Student: Which surface does this antibody Fv cover on its target, an antibiotic biosynthesis monooxygenase from Hyphomicrobiales? The starting sequences are these.
Target: MTARRDGYAVIVTFAVEPAYREAFRHAILGNASASRTLEPGCSVFDVCESEDGSEVFLYEIYDSEAAFREHLATDHFRRFDALVAPWVVDKRVKTYHRLVKD
Starting heavy and light chains: VH: QVQLLQSGAELVRPGASVTLSCKASGYKLLDYPSHWVKQTPVRGLDWIGAFYPDYNVIASNQKVKGRAILTADKSSSTAYMELRSLTSEDSAVYYCTRSVGDTPLAVWGTGTTVTVSS VL: DVLMTQTPLSLPVSLGGQASISCRSSQSLVRYNGETMLEWYLQKPGQSPKLLIYKASNRFSGVPDRFSGSGSGTDFTLKISRVETEDLGVYYCFQGFKMLFTFGGGTKLEIK

Predicted complex (target, then binder):
């Protein structure tokens, strides 16, 4: 059995200021929708939140690292990022090569 | 040419409301967040709040909590701030601004003087 | 709230001289991505404020290179070399790091 790399996974976690959690939810769901519909290189953009909404977890799959860099250059991402930044206590990004079975 | 043209001076009574307008030209109003800033001689500049057209998000400072209504009208390319329950402490010059990227106050309007007198 | 403290309140300067304005924040303005969300504005007499410097040290479009911003964390400085009459007015620092956004108290630059 062999494995190959097929896809570029991006994991993001946000810690969000209490007063802005509802606003953040709306913004991130909008960005997720725009990413899936406007970016041919984005196949997955899942948005998850903790029980009280204090932490938000993103699971994103892109065709490649280059497709992820294209995502960072989009108008919808740049507007989202600028909007939410003052609401965010902490943001962590980790990247992976997705493995699939041959 | 990007410009923000604001409505003229307002003289209002305590307890009343005022609606300030900010007409955008040279760009599409709803493509950018609009911010509002208050200026008095004593306190200088104070950020009041913002309207984010993406997802219709509004943020405002605690001094105007519940009294400020921020809206925008696409067809007239005009942003609005309605300020309710006015007191003499609301007498000020009010500016609207447009953001550029994550710089919220990149472009400034002409300012509107509001005078609240009893 | 993030408190922004400017000094001095009034800064007399000779034409052609150098001016230095200090701004201190009550907490760090550095975001998780390393960017410092500190801005400088100038309001000339009878005019609306105008952006000079963003992210502590970047000059906004059209701003002469005699304006320079520096600092990080909580201590920031705006320097103006070869002061001209068009530079006179009130300077404000501003933090766009954390809601609610706040300004410094202002520094009036004037000719002595």
């Amino acid at each position: 059995m062999t494995a190959r790399r097929d896809g570029y996974a991006v994991i993001v976690t946000f810690a969000v200021e209490p007063a802005y959690r509802e606003a953040f939810r709306h913004a991130i769901l909008g960005n997720a929708s725009a990413s899936r519909t406007l970016e041919p290189g984005c196949s997955v953009f899942d948005v998850c939140e903790s029980e009280d909404g204090s932490e938000v977890f993103l699971y994103e799959i892109y065709d490649s690292e280059a497709a992820f860099r294209e995502h960072l250059a989009t108008d919808h991402f740049r507007r989202f990022d600028a909007l939410v930044a003052p609401w965010v206590v902490d943001k962590r990004v980790k990247t992976y090569h997705r493995l699939v079975k041959d | 040419q990007v410009q923000l043209l604001q409505s003229g001076a307002e003289l209002v009574r305590p307890g009343a409301s005022v609606t300030l307008s900010c007409k955008a030209s040279g760009y599409k109003l709803l493509d950018y967040p609009s911010h509002w800033v208050k200026q008095t001689p004593v306190r200088g500049l104070d950020w009041i709040g913002a309207f984010y057209p993406d997802y219709n998000v509004i943020a405002s400072n605690q001094k105007v909590k519940g009294r400020a209504i921020l809206t925008a009208d696409k067809s007239s390319s005009t942003a609005y701030m309605e300020l309710r329950s006015l007191t003499s402490e609301d007498s000020a010059v009010y500016y609207c601004t447009r953001s550029v990227g994550d710089t919220p106050l990149a472009v400034w309007g002409t300012g509107t003087t509001v005078t609240v007198s009893s | 709230d993030v408190l922004m403290t400017q000094t001095p309140l009034s800064l007399p300067v000779s034409l052609g001289g150098q001016a230095s304005i200090s701004c201190r924040s009550s907490q760090s303005l550095v975001r998780y991505n390393g960017e410092t969300m500190l801005e400088w504005y100038l309001q000339k007499p009878g005019q609306s404020p105008k952006l000079l410097i963003y992210k502590a040290s970047n000059r906004f479009s059209g701003v002469p290179d005699r304006f320079s911003g520096s600092g990080s964390g909580t201590d920031f400085t705006l320097k103006i070399s070869r002061v001209e009459t068009e530079d006179l007015g009130v300077y404000y620092c501003f933090q766009g790091f954390k809601m609610l956004f706040t300004f410094g108290g202002g520094t009036k630059l004037e000719i002595k």

Tutor: It covers a largely nonpolar patch built from two helices. One offers Tyr20, Ala23, His26 and Ala27; the other offers Ala82, Leu83, Ala85, Pro86 and Trp87, with Val88 and Lys91 just beyond. Heavy-chain Tyr52, Tyr55 and Val57 and light-chain Met99 and Phe101 pack here, while heavy-chain Asp54 pairs with the target's Arg79 and light-chain Lys98 with its Glu17. Numbers simply count along each chain. Structures and binding effects alike are computed, plausible but not measured.

Student: Take three heavy-chain mutations together: arginine in place of Tyr55, methionine in place of Val57 and tyrosine in place of Ala59. Tyr55 packs on the target's His26, Ala27, Gly30 and Leu83, Val57 on Ala23 and Trp87, and Ala59 only grazes Tyr20. Which describes the mutant better, a stronger predicted binder than the baseline or a weaker one?

Tutor: A much weaker one, by prediction, so the starting design remains the baseline. The model finds no reliable placement for the mutant, so there are no new contacts to read. Arginine's charge probably suits this nonpolar area less than an aromatic ring does, but the three mutations can't be separated.

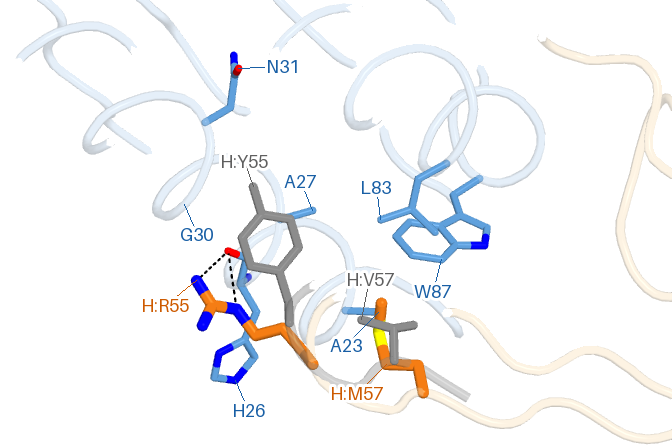
Heavy-chain arginine in place of Tyr55 and methionine in place of Val57 (old side chains gray, new ones orange), near the target's Ala23, His26, Leu83 and Trp87 (blue). The close-ups each come from a single predicted structure, whose polar contacts are dashed; the discussion ignores those that don't recur across predictions.

Student: Next, heavy-chain tyrosine in place of Asp102, which packs on the target's Ala82. Does predicted binding go down after this mutation?

Tutor: Yes, it goes down a long way, and the baseline stays. Again the mutant has no trustworthy pose. Tyrosine is much larger than aspartate, so this version of the interface may lack room for it, though no contacts are there to confirm that.

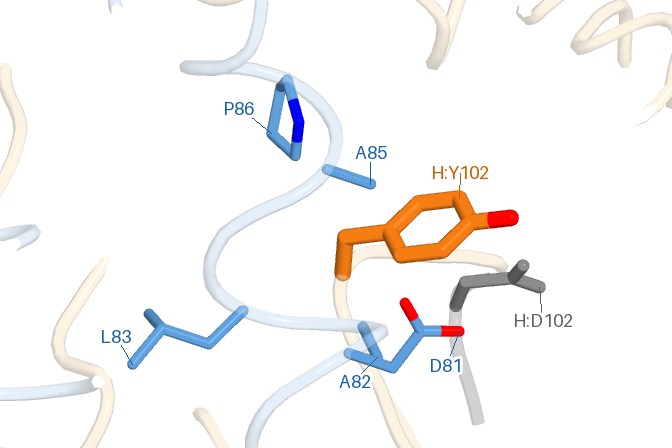
Heavy-chain tyrosine in place of Asp102, laid onto the earlier design's pose, near the target's Asp81, Ala82 and Ala85.

Student: Now heavy-chain histidine in place of Tyr55, with light-chain tyrosine in place of Arg31 and leucine in place of Met99. Tyr55 keeps its contacts with the second helix's Leu83 and with His26, Ala27 and Gly30; Arg31 packs on the target's Ala85, and Met99 on Tyr20 and Pro86. How does the mutant rank against the baseline in predicted binding?

Tutor: Far below it, so nothing is carried forward. The predicted complex is too uncertain to yield contacts. Three contacting residues change at once, and the result can't be pinned on any of them.

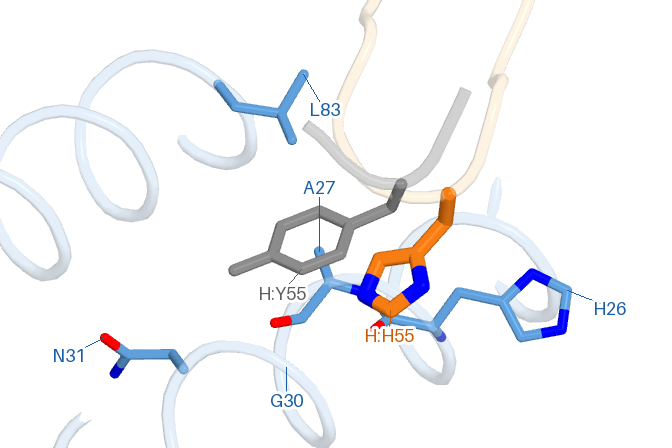
Heavy-chain histidine in place of Tyr55, laid onto the earlier design's pose, near the target's His26, Ala27 and Leu83.

Student: Consider heavy-chain arginine in place of Asp54 and leucine in place of Val57, plus light-chain arginine in place of Lys98. Asp54 has its salt bridge with the target's Arg79, Val57 packs on Ala23 and Trp87, and Lys98 has its salt bridge with Glu17. Is the mutant likely to gain or lose affinity?

Tutor: It is predicted to gain affinity, and it becomes the new baseline. Leu57 now packs on the target's Tyr20 and Trp87, and heavy-chain Ala59 also packs on Tyr20. Light-chain Arg98 packs on Val89 and hydrogen-bonds to its backbone, while heavy-chain Arg54 holds no steady contact. Larger, greasy Leu57 plausibly suits the two aromatic residues, but the gain belongs to the trio. Two salt bridges vanish without preventing it.

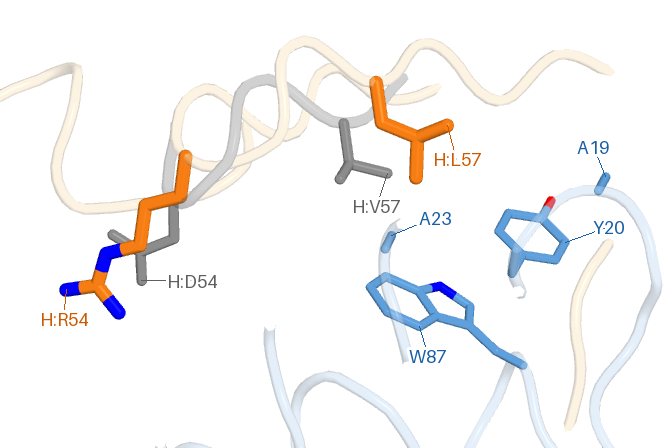
Heavy-chain leucine in place of Val57 and arginine in place of Asp54, with the old binder laid onto the new pose, near the target's Tyr20, Ala23 and Trp87.

Student: On that baseline, take three heavy-chain mutations: glycine in place of Tyr52, isoleucine in place of Leu57 and asparagine in place of Asp102. Tyr52 packs on the target's Leu83 and Trp87, Leu57 on Tyr20 and Trp87, and Asp102 on Ala82. Is the mutant's predicted binding weaker than the baseline's, or stronger?

Tutor: Much weaker, according to the model, and the baseline holds. No dependable pose emerges. Glycine has no side chain to replace the tyrosine ring, a likely cost, but the other two mutations may contribute.

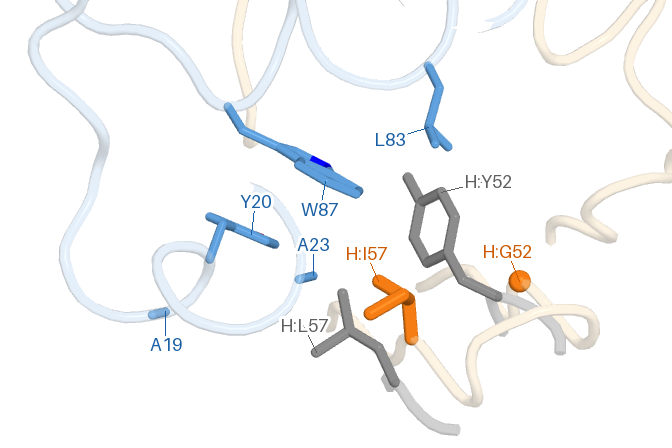
Heavy-chain isoleucine in place of Leu57 and glycine in place of Tyr52, laid onto the earlier design's pose, near the target's Tyr20, Leu83 and Trp87.

Student: Now a single mutation, heavy-chain tyrosine in place of Ala59, which packs on the target's Tyr20. Is the mutant better described as a stronger predicted binder or a weaker one?

Tutor: A far weaker one, so Ala59 stays in the baseline. The model can't place this mutant with confidence. The likely trouble is size: tyrosine is far bulkier than alanine, and here it is the only change.

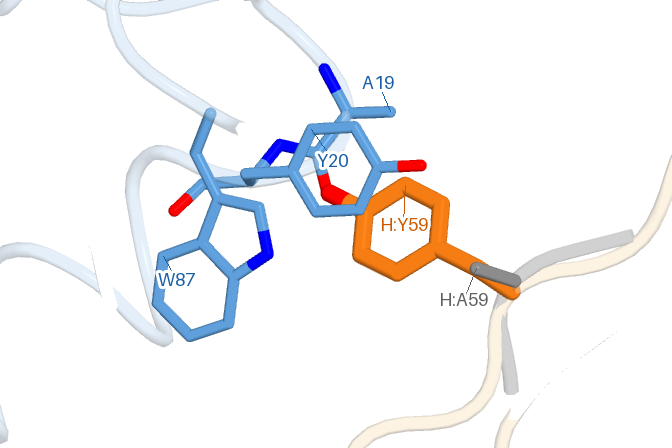
Heavy-chain tyrosine in place of Ala59, laid onto the earlier design's pose, near the target's Ala19, Tyr20 and Trp87.

Student: What about heavy-chain glycine in place of Asp102, the residue that packs on the target's Ala82? Does predicted binding drop?

Tutor: Yes, it drops, though less drastically than in the mutant before, and the baseline is unchanged. Gly102 forms a backbone-to-backbone hydrogen bond with Ala82, and light-chain Tyr32 gains a hydrogen bond to the target's Asp81. Those gains apparently don't repay the lost side-chain packing.

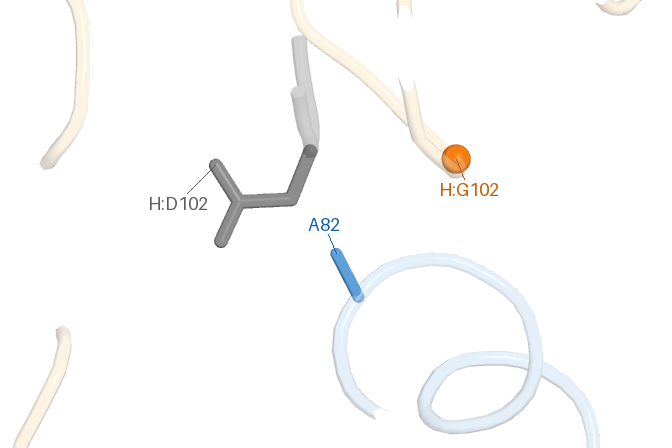
Heavy-chain glycine in place of Asp102, with the old binder laid onto the new pose, near the target's Ala82.

Student: On the light chain, glutamate in place of Phe101 changes a residue that packs on the target's Pro86. Where does this mutant rank against the baseline?

Tutor: Far below it in predicted binding, so Phe101 is kept. No clear pose survives. A charged side chain is probably a poor substitute for an aromatic ring against nonpolar proline.

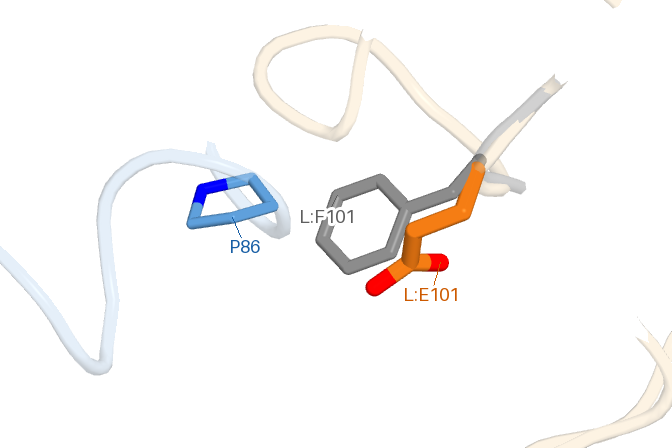
Light-chain glutamate in place of Phe101, laid onto the earlier design's pose, near the target's Pro86.

Student: Heavy-chain aspartate in place of Tyr55 is next. Tyr55 now packs on the target's Ala23, His26, Ala27, Leu83 and Trp87. Is affinity likely to be gained or lost?

Tutor: Lost, the model predicts, and the baseline stands. Asp55 only grazes Ala23, His26 and Leu83, and neighbouring heavy-chain Tyr52 no longer packs on Trp87. A small, charged side chain likely can't replace the broad nonpolar contact of the ring.

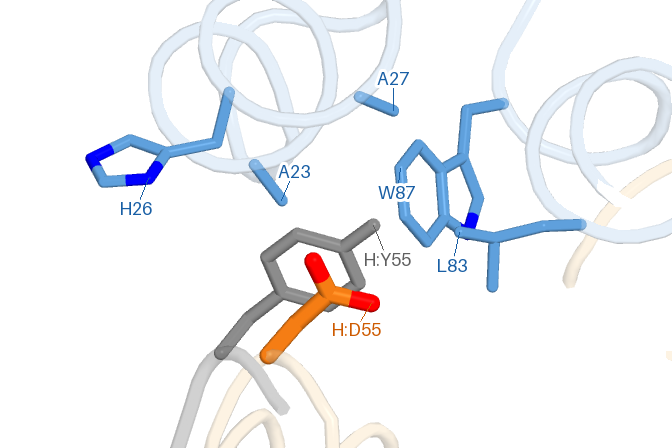
Heavy-chain aspartate in place of Tyr55, near the target's Ala23, His26, Leu83 and Trp87.

Student: Take three more heavy-chain mutations together: histidine in place of Tyr52, phenylalanine in place of Tyr55 and asparagine in place of Asp102. Tyr52 packs on the target's Leu83 and Trp87, Tyr55 on those two plus Ala23, His26 and Ala27, and Asp102 on Ala82. Is this mutant expected to be a weaker binder than the baseline, or a stronger one?

Tutor: A far weaker one, by prediction, and the baseline remains. With no settled pose, the contacts can't say why. Phenylalanine preserves an aromatic ring at position 55, so the failure doesn't show that this ring is unsuitable; either partner could be responsible.

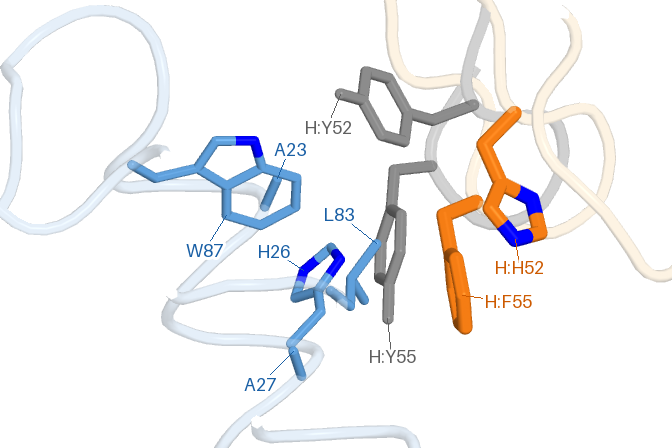
Heavy-chain phenylalanine in place of Tyr55 and histidine in place of Tyr52, laid onto the earlier design's pose, near the target's His26, Leu83 and Trp87.

Student: Three light-chain mutations follow: tyrosine in place of Phe97, methionine in place of Arg98 and alanine in place of Met99. Phe97 grazes the target's Ala85 and Pro86. Arg98 packs on Val89 and hydrogen-bonds to its backbone. Met99 packs on Tyr20 and Pro86 and shares a backbone-to-backbone hydrogen bond with Pro86. Stronger predicted binder, or weaker?

Tutor: Weaker, so the baseline is kept. Tyr97 touches as little as before, Met98 packs on Glu17 instead, and Ala99 keeps its backbone bond and Tyr20 but loses the packing on Pro86. The smaller alanine and the lost Arg98 hydrogen bond may both cost something; the group doesn't divide the blame.

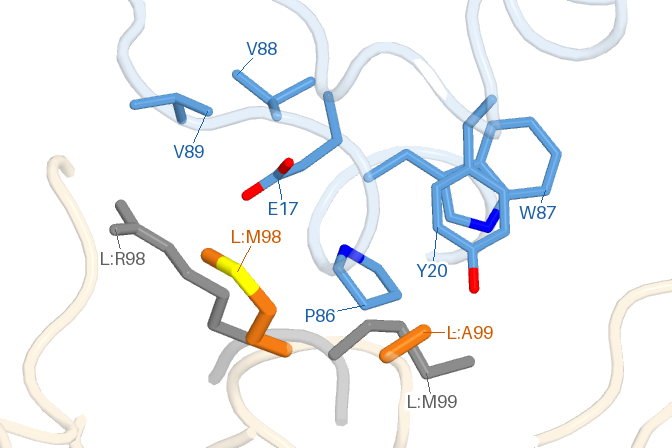
Light-chain alanine in place of Met99 and methionine in place of Arg98, near the target's Glu17, Tyr20, Pro86 and Val89.

Student: Heavy-chain tyrosine in place of Asp102 comes up again, now on the current baseline, where Asp102 still packs on the target's Ala82. Does predicted binding go down?

Tutor: No, it goes up, and by a large margin, so this mutant becomes the baseline. Tyr102 packs on Asp81 and Ala82 and hydrogen-bonds to Asp81. Light-chain Arg31 swaps its packing on Ala85 for a salt bridge with Asp81, and light-chain Arg98 hydrogen-bonds to the backbone of Val88. Tyrosine plausibly helps by combining a ring with a polar group. The same mutation fails on the starting design, so its value depends on the surrounding mutations, and the contacts don't show which one matters.

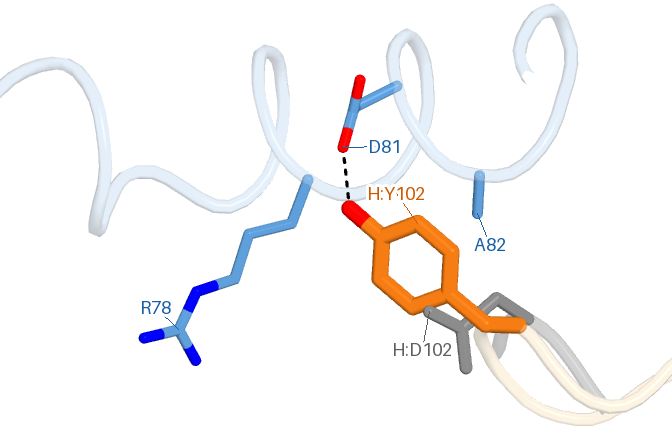
Heavy-chain tyrosine in place of Asp102, near the target's Arg78, Asp81 and Ala82.

Student: Now heavy-chain arginine in place of Tyr52, with light-chain leucine in place of Gly96 and tyrosine in place of Phe97. Tyr52 packs on the target's Leu83 and Trp87, Gly96 grazes Pro86, and Phe97 grazes Ala85 and Pro86. How does the mutant rank?

Tutor: Far below the baseline by prediction, and the baseline is unchanged. No convincing pose is found. Replacing a ring with a charged chain beside Leu83 and Trp87 is a plausible cost, but the three mutations remain entangled.

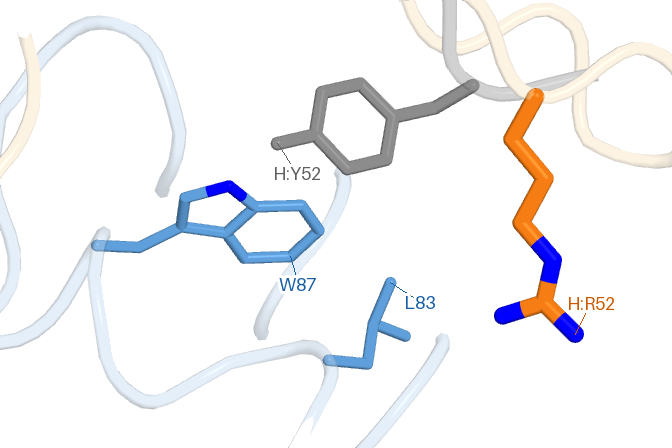
Heavy-chain arginine in place of Tyr52, laid onto the earlier design's pose, near the target's Leu83 and Trp87.

Student: Next is light-chain leucine in place of Arg31, which holds the salt bridge with the target's Asp81. Is affinity likely to be gained or lost?

Tutor: Gained, the prediction says, and this mutant becomes the baseline. Leu31 packs on Ala85, as does heavy-chain Tyr102. Light-chain Tyr32 now packs on and hydrogen-bonds to Asp81, giving up its hydrogen bond to Lys91 and its packing on Val93. A nonpolar side chain probably suits Ala85, while Asp81 still has polar partners.

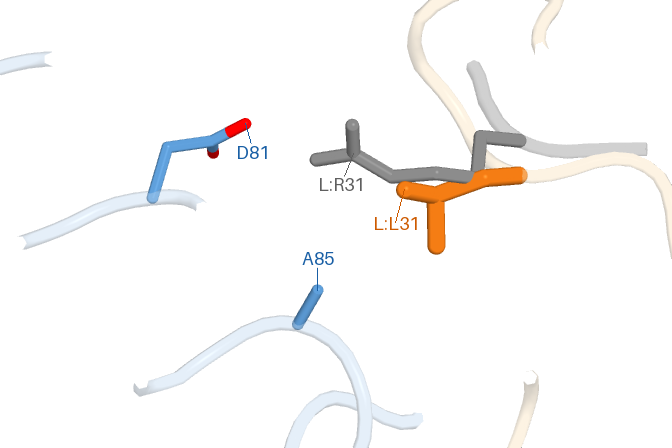
Light-chain leucine in place of Arg31, near the target's Asp81 and Ala85.

Student: Now light-chain tryptophan in place of Met99, which packs on the target's Tyr20 and Pro86 and keeps its backbone-to-backbone bond with Pro86. Is the mutant's predicted binding weaker than the baseline's, or stronger?

Tutor: Much weaker, in all likelihood, so Met99 stays. The whole pose shifts. Trp99 packs on Tyr20 and hydrogen-bonds to it through its own backbone, and light-chain Leu31 and Arg98 pick up contacts with Pro86. Meanwhile heavy-chain Tyr52 loses Trp87, Ala59 loses Tyr20, and Tyr102 loses its hydrogen bond to Asp81. Tryptophan's bulk is the likely cause.

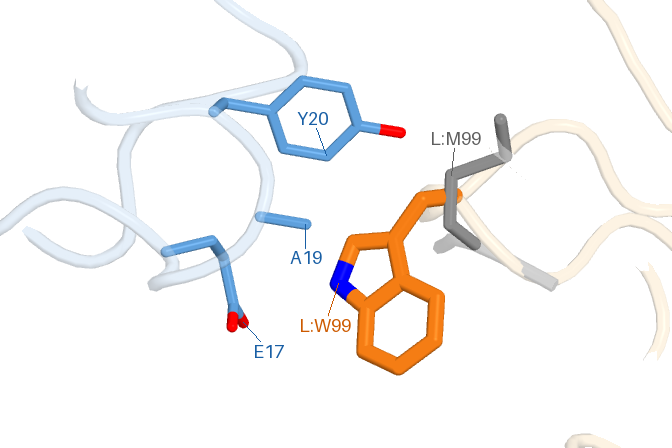
Light-chain tryptophan in place of Met99, with the old binder laid onto the new pose, near the target's Glu17, Ala19 and Tyr20.

Student: Heavy-chain glutamate in place of Arg54 changes a residue with no steady contact on the target. Is the mutant a stronger predicted binder, or a weaker one?

Tutor: A far weaker one, and Arg54 remains in the baseline. The model offers no firm pose. The contacts don't explain this: the charge reverses, yet a negative group might have been expected to suit the target's nearby Arg79.

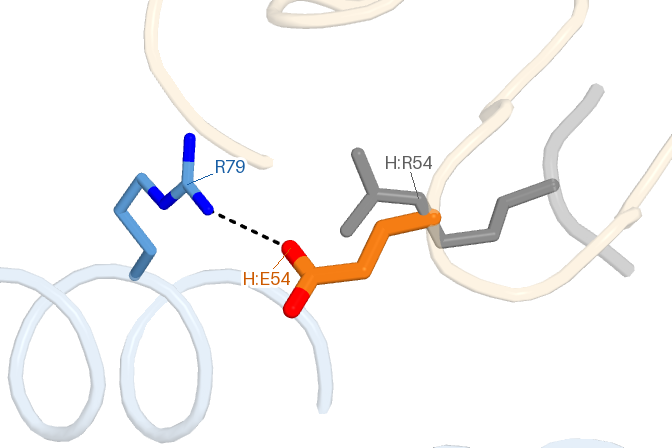
Heavy-chain glutamate in place of Arg54, near the target's Arg79.

Student: And light-chain glutamate in place of Gly96, which only grazes the target's Pro86? Does predicted binding fall?

Tutor: Yes, it falls steeply, and the baseline keeps Gly96. The pose is no longer dependable. Glutamate brings both bulk and charge to a spot where glycine has neither, and either could be the problem.

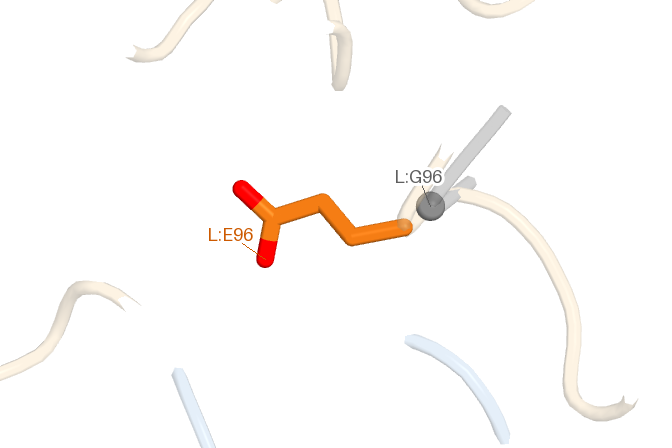
Light-chain glutamate in place of Gly96, with no target residue close enough to be drawn.

Student: Light-chain alanine in place of Met37 also alters a residue without steady target contact. Where does it rank against the baseline?

Tutor: Far below, by prediction, so Met37 stays. No confident complex forms, and contacts can't explain why. Losing a larger nonpolar side chain may disturb the antibody itself, but that is only a guess.

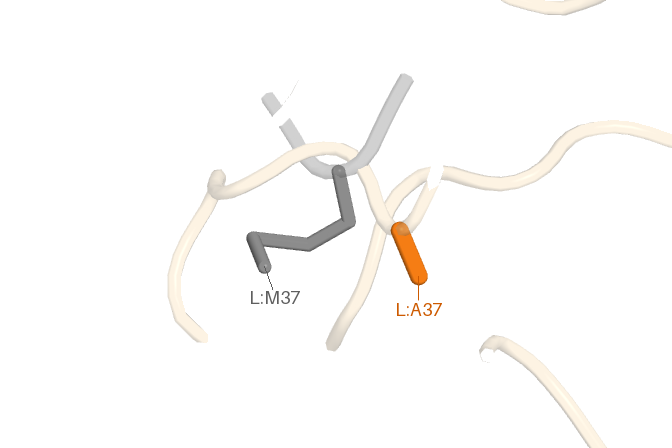
Light-chain alanine in place of Met37, with no target residue close enough to be drawn.

Student: Which design comes out best overall?

Tutor: The mutant with light-chain Leu31. Against the start it also carries heavy-chain Arg54, Leu57 and Tyr102 and light-chain Arg98, and its predicted binding is far stronger.
Final heavy and light chains: VH: QVQLLQSGAELVRPGASVTLSCKASGYKLLDYPSHWVKQTPVRGLDWIGAFYPRYNLIASNQKVKGRAILTADKSSSTAYMELRSLTSEDSAVYYCTRSVGYTPLAVWGTGTTVTVSS VL: DVLMTQTPLSLPVSLGGQASISCRSSQSLVLYNGETMLEWYLQKPGQSPKLLIYKASNRFSGVPDRFSGSGSGTDFTLKISRVETEDLGVYYCFQGFRMLFTFGGGTKLEIK

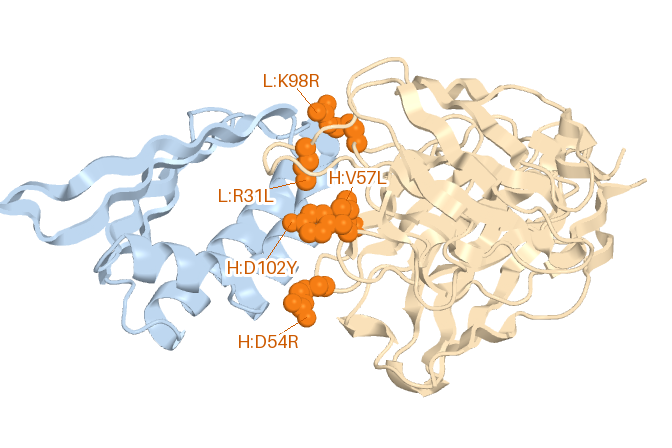
The whole final complex, with the target pale blue, the binder pale orange and the side chains that differ from the start shown as orange spheres.

Student: So what does this target want from a binder?

Tutor: The predictions favor nonpolar and aromatic side chains across the two helices. On the heavy chain, Tyr52 and Tyr55 cover Leu83 and Trp87, with Tyr55 reaching Ala23, His26 and Ala27 too. Aspartate alone at 55 weakens predicted binding; the other replacements at 52 and 55 fail only in groups, so their individual costs are unknown. Leu57 meets Tyr20 and Trp87, though its benefit arrives with two other mutations. Position 59 favors small alanine over tyrosine.

Position 102 favors tyrosine, which joins Asp81 to Ala82 and Ala85, but only once the earlier changes are in place. Glycine there is predicted to be worse than aspartate.

On the light chain, Leu31 suits Ala85 better than arginine does, and Tyr32 serves Asp81. Met99 fits Tyr20 and Pro86, where tryptophan is too disruptive, and Phe101 covers Pro86, where glutamate fails. Arg98 reaches the backbone of Val88, but its own share of the gain is never isolated.

What to avoid is bulk at heavy-chain 59 or light-chain 99, and negative charge at heavy-chain 55 or light-chain 96 and 101. Salt bridges don't seem essential here: the design improves, by prediction, as those with Arg79, Glu17 and later Asp81 disappear. Nor is a residue free to change because it lacks target contact, as heavy-chain Arg54 and light-chain Met37 both suggest.